A phenylalanine sat at the end of a strand in the target, a plasmid stabilization system protein from Salinisphaera sp., just ahead of a helix lined with arginines. A minibinder of 66 residues was modelled against this site. All structures here were computed, and every verdict on binding came from a prediction about the interface, with nothing measured.

Target sequence: MQAAKLKPYPWKRLWRTFAAGTVVQIEFLRAARAEAREQAAYYQEIEAGLDECFIDELDRILALLSAYPAIGQRIAEDVRRLDLTGFPHAVVYRLEQGRLLILAISHHRRRPGYWRGRLSN

Starting binder sequence: MKKLTYEEAKKEIVKRAKELAKKYNKRLVVIFQEPDPDDDMFEAYISGVPYKVTYKRNGEIIEEEE

In the starting model, the binder's first strand paired with the target's strand, with binder L28, V30 and F32 making backbone hydrogen bonds along target T22 to F28. The binder's first helix lay over target V23, Q25 and E27, and its loop from E34 to P37 met target R30 and R33. Each variant was compared with the parent sequence, meaning the best design up to that point.

## Variant 1: P37N

P37N was predicted to destabilize the complex. The binder's loop proline had rested against target R30, and with asparagine no reliable binding pose emerged. Proline restricts the backbone, so it may have held the loop in a shape that suited the target.

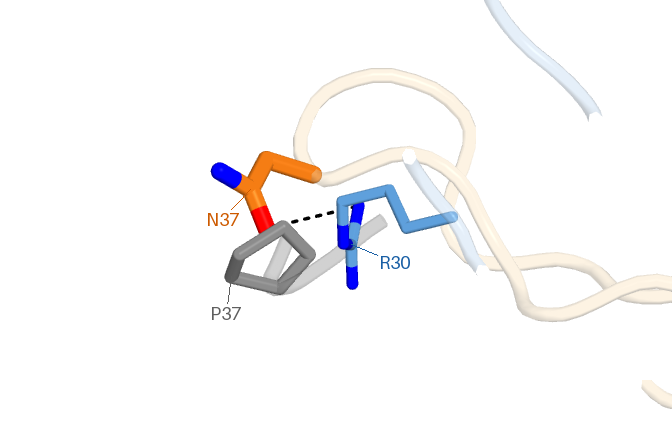
Binder P37N near target R30, with the old side chain in gray, the new one in orange and target residues in blue. Throughout, dashed lines are the polar contacts of just the one model drawn; only those that persist from model to model count as bonds in the text.

## Variant 2: Y45M

Y45M left predicted binding about the same. Neither tyrosine nor methionine at this position in the binder's second strand kept a steady contact with the target, and the substitution was dropped.

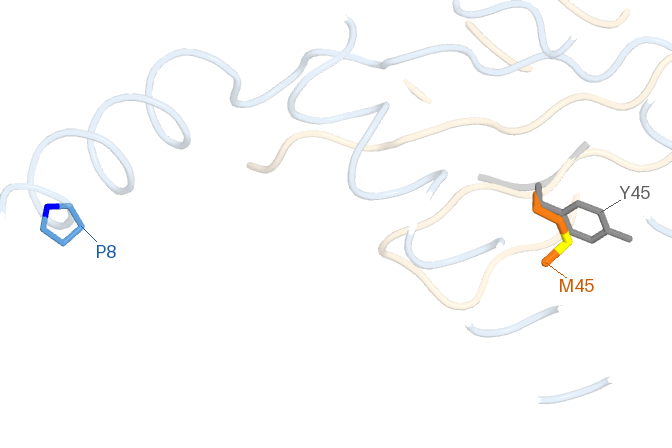
Binder Y45M beside target P8.

## Variant 3: A17K/E34H

A17K/E34H underperformed badly in silico, and the variant could not be placed with confidence. In the binder's helix, A17 had touched target V23, a nonpolar contact probably ill suited to a long, charged lysine. In the loop, E34 had formed a salt bridge with target R30 and a hydrogen bond to its backbone. Either substitution, or both, could have caused the decline.

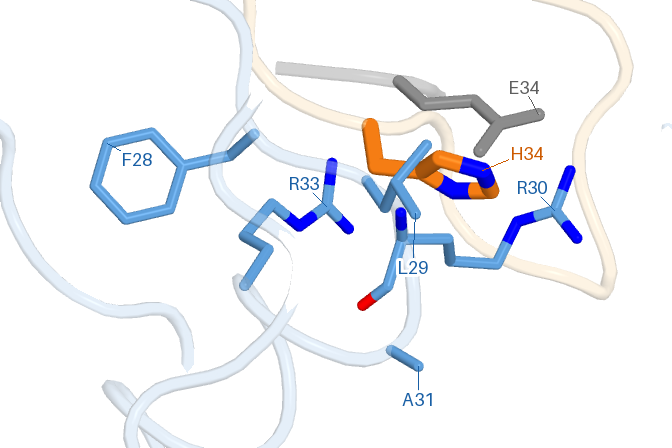
Binder E34H, laid onto the earlier design's pose, with target F28, L29, R30 and R33.

## Variant 4: I46M

The predicted effect of I46M was neutral. This exchange of hydrophobic side chains in the binder's second strand made no lasting target contact before or after, and the parent sequence stood.

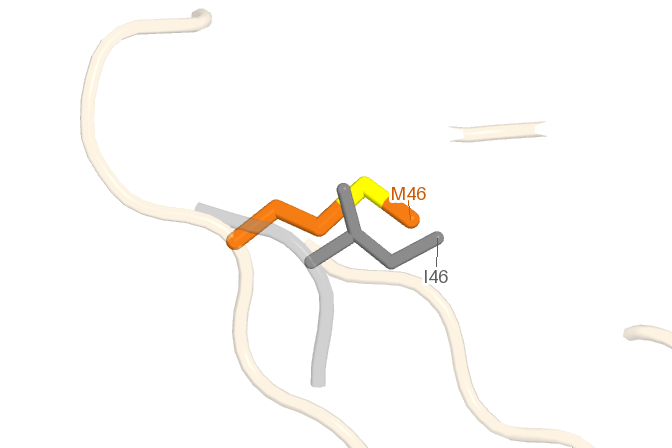
Binder I46M, with no target residue close enough to be drawn.

## Variant 5: K26W

K26W was expected to bind about as well as the parent sequence. The binder's loop lysine had only grazed target A19 through T22, whereas tryptophan lay against target W15 in a shifted pose. The new aromatic contact brought no net gain and was not retained.

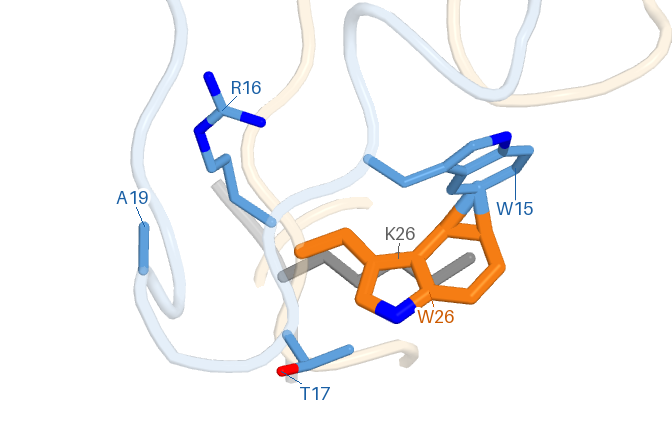
Binder K26W with target W15, R16, T17 and A19.

## Variant 6: E43R

E43R made no appreciable difference in silico. Although it reversed a charge on the binder's second strand, neither side chain engaged the target consistently in these models, and the glutamate stayed.

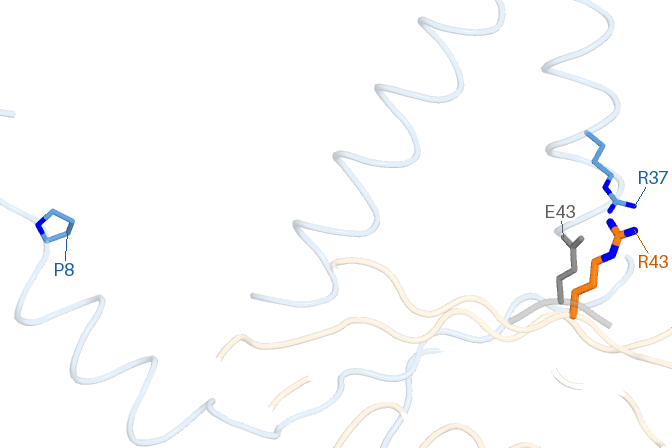
Binder E43R near target P8 and R37.

## Variant 7: Q33M

Q33M was predicted to stabilize the complex greatly. At the end of the binder's first strand, glutamine had touched only target R33. Methionine kept that contact and also reached target F28. Its flexible, nonpolar side chain probably suited the aromatic ring and the arginine's hydrocarbon stem better than a polar amide did. This variant became the parent sequence.

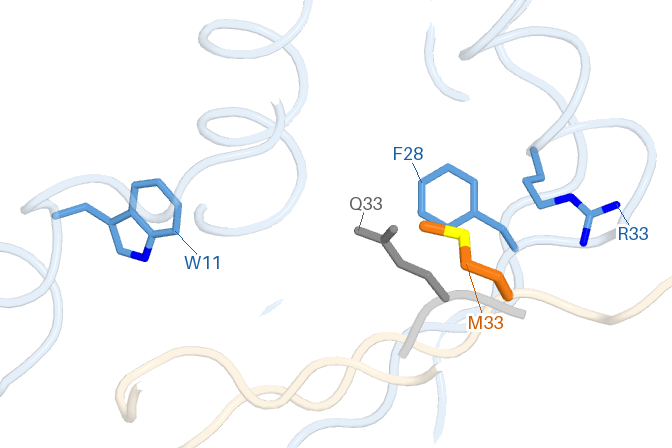
Binder Q33M with target W11, F28 and R33.

## Variant 8: E34L

E34L had a strongly negative predicted effect. Leucine preserved the binder's backbone hydrogen bonds to target F28 and R33 and lay against F28 and L29. However, it lost the contact with target R30, including the hydrogen bond from the glutamate side chain to that residue's backbone. A carboxylate can cap the exposed amide groups at the start of a helix, and nonpolar contact apparently could not replace it.

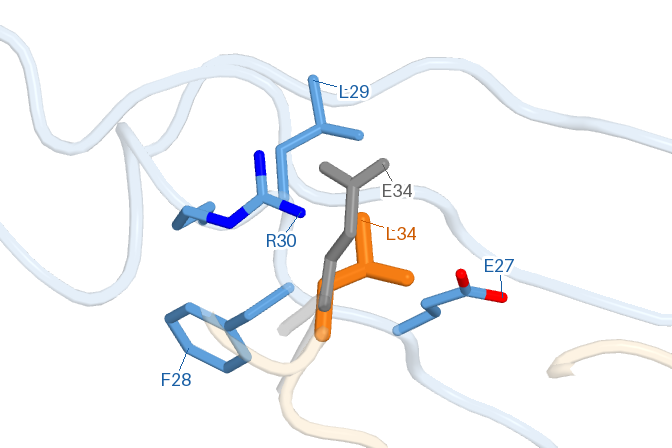
Binder E34L with target E27, F28, L29 and R30.

## Variant 9: L28P/V29I

The L28P/V29I variant was expected to be a weaker binder. In the binder's first strand, I29 added target V24 to the I26 and S66 contacts made by valine. P28 kept the backbone bond to target V24 but lost the one to T22, and binder A21 and K26 both let go of target G21. Proline has no amide hydrogen to donate, so frayed strand pairing was a plausible cause, though neither substitution was tested alone.

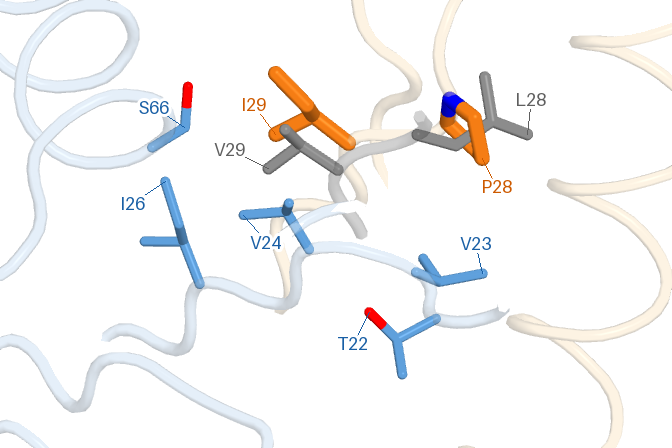
Binder L28P/V29I with target T22, V23, V24, I26 and S66.

## Variant 10: R27E/G48K

R27E/G48K was predicted to destabilize the complex severely. Binder R27, in the first strand, had touched target F18 and V24 and hydrogen-bonded to the backbone of S66, while glutamate retained only the V24 contact. In the third strand, G48 had no stable partner, and lysine merely brushed target W11. The charge reversal might have been responsible, but replacing glycine could also have strained the binder's fold.

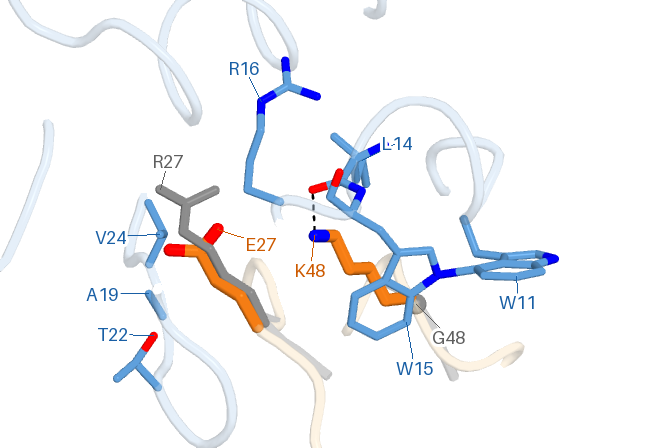
Binder R27E/G48K with target W11, W15, A19, T22 and V24.

## Variant 11: M41Y/A44V

M41Y/A44V outperformed the parent sequence in silico and replaced it. Both positions lay in the binder's second strand, without steady target contacts in either form. Elsewhere, binder K26 gained contact with target W15 and binder I31 with target I26, while binder E34 drew near the like-charged target E27. Binder V29 lost target I26, and binder D36 lost a salt bridge with target R30.

These mixed changes did not clearly explain the gain. Tyrosine and valine both favor strands, so the pair may have firmed up the binder's sheet.

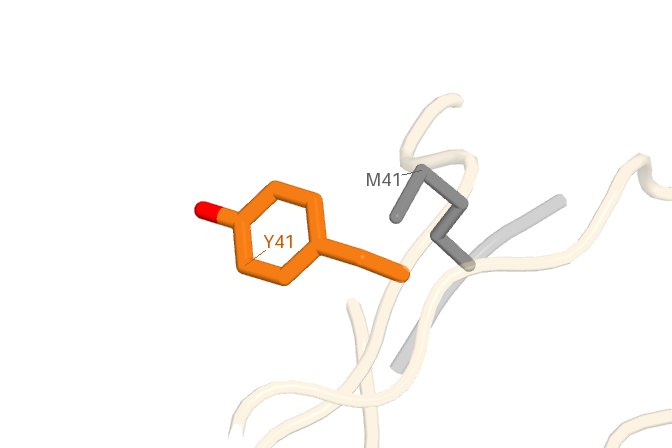
Binder M41Y, with no target residue near enough to be drawn.

## Variant 12: I31K

For I31K, the predicted effect was negative. Like the isoleucine in the binder's first strand, lysine touched target I26 and F28, and it added a salt bridge with target D59. Yet the pose shifted, separating binder K26 from target W15 and breaking a salt bridge that the parent sequence made between binder E43 and target R37. This hydrophobic patch seemed to prefer a nonpolar partner, even with an acid within reach.

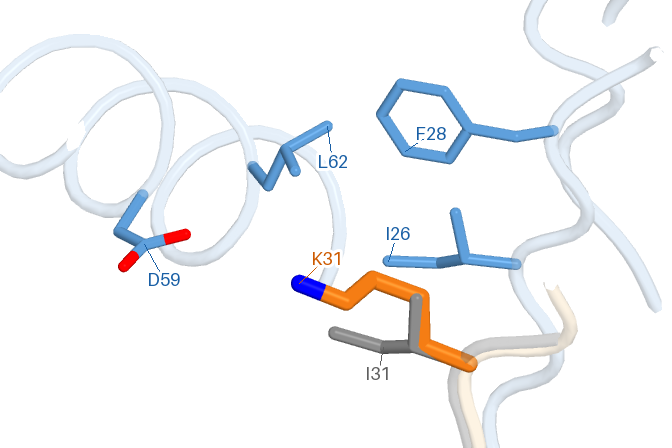
Binder I31K with target I26, F28, D59 and L62, the old binder laid onto the new pose.

## Variant 13: K26E

With K26E, predicted binding was essentially unchanged. Glutamate gave up the binder lysine's contact and hydrogen bond with target W15 but kept the backbone bond to target G21. Together with the tryptophan variant, this suggested that the side chain mattered little here. Lysine was retained.

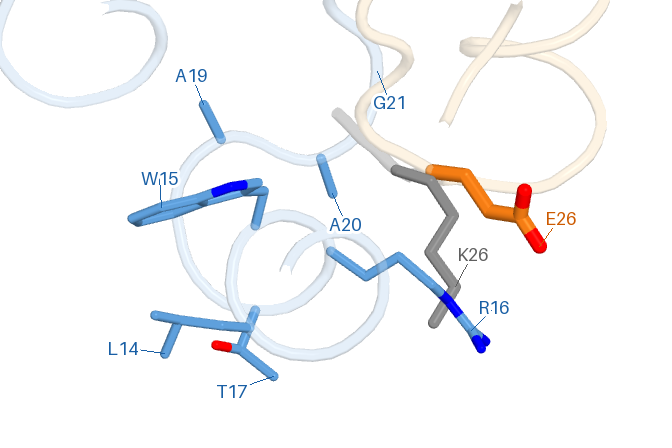
Binder K26E with target W15, A19, A20 and G21.

## Variant 14: R27Q

R27Q performed on a par with the parent sequence in silico and was not adopted. In a shifted pose, the binder's glutamine still touched target A19 and V24, but the F18 contact and the hydrogen bonds to A19 and S66 disappeared. Arginine thus appeared dispensable, so its loss alone was unlikely to explain R27E/G48K.

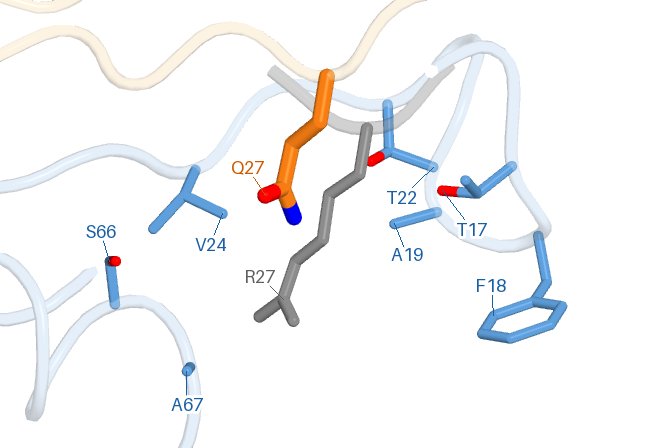
Binder R27Q with target F18, A19, V24 and S66.

## Variant 15: I31Q/F32I

I31Q/F32I was expected to be a much weaker binder. Binder I31 had sat against target I26 and F28, which glutamine only skimmed. Next door, I32 preserved the strand pairing but contacted target Q25 in place of E27. Changes elsewhere, including salt bridges from binder D36 to target R30 and binder D39 to target R33, did not compensate. The result agreed with a nonpolar preference at position 31, although the loss of the ring at 32 may have contributed.

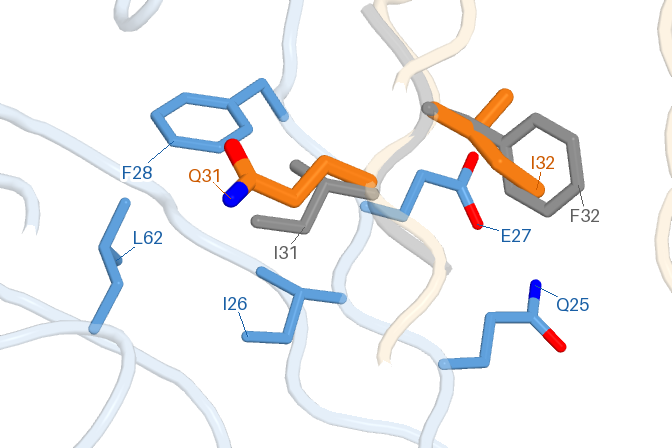
Binder I31Q/F32I with target Q25, I26, E27, F28 and L62.

## Variant 16: E66L

E66L was predicted to stabilize the complex, and it was carried forward into the parent sequence. The binder's last residue had no persistent target contact as either glutamate or leucine, so the contacts offered no explanation.

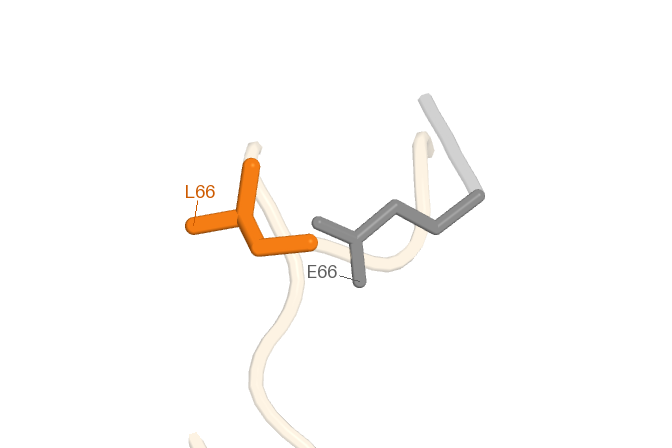
Binder E66L, the old binder laid onto the new pose, with no target residue close enough to be drawn.

## Variant 17: E34L/E43L

E34L/E43L underperformed by a wide margin in silico. Leucine at binder position 34 still touched target R30, but lost the hydrogen bond to its backbone, the pairing with F28 and the contact with L29. At binder position 43, leucine removed salt bridges with target K5 and R37. E34L alone had already been very unfavorable, so any added cost from E43L remained unknown.

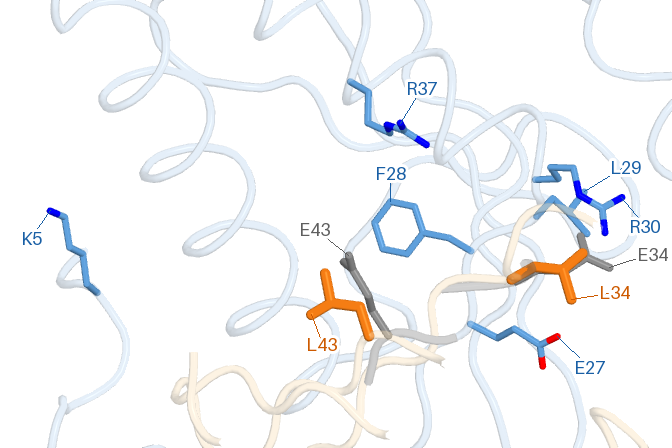
Binder E34L/E43L with target K5, F28, L29, R30 and R37.

## What the predictions favored

The best design combined Q33M, M41Y, A44V and E66L. It far outperformed the starting binder in silico, and its interface was predicted with confidence.

Final binder sequence: MKKLTYEEAKKEIVKRAKELAKKYNKRLVVIFMEPDPDDDYFEVYISGVPYKVTYKRNGEIIEEEL

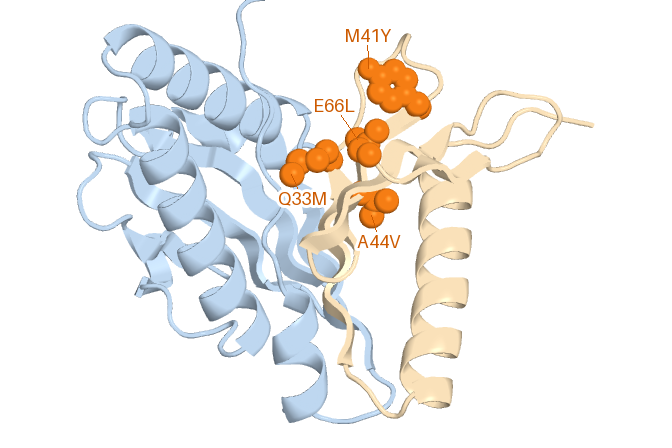
The final complex, with the target in pale blue, the binder in pale orange and side chains that differ from the start as orange spheres.

The predictions favored a binder that paired with the target's strand through the backbone of positions 28, 30 and 32, with a helix covering target V23, Q25 and E27. Beside target I26 and F28 they preferred nonpolar side chains: isoleucine at binder position 31 and methionine at 33. At target R30 they favored glutamate at binder position 34, bonded to the target's backbone, and proline at 37. Binder position 26 tolerated varied side chains and position 27 accepted glutamine, while the gains from M41Y/A44V and E66L came without direct contact.

The models argued against a charge at binder position 31, even one that made a salt bridge, and against leucine at 34 or asparagine at 37. Proline within the paired strand, glutamine at 31, histidine at 34, an acid at 27 and lysine at 17 or 48 also looked best avoided, though each was tested only alongside another substitution.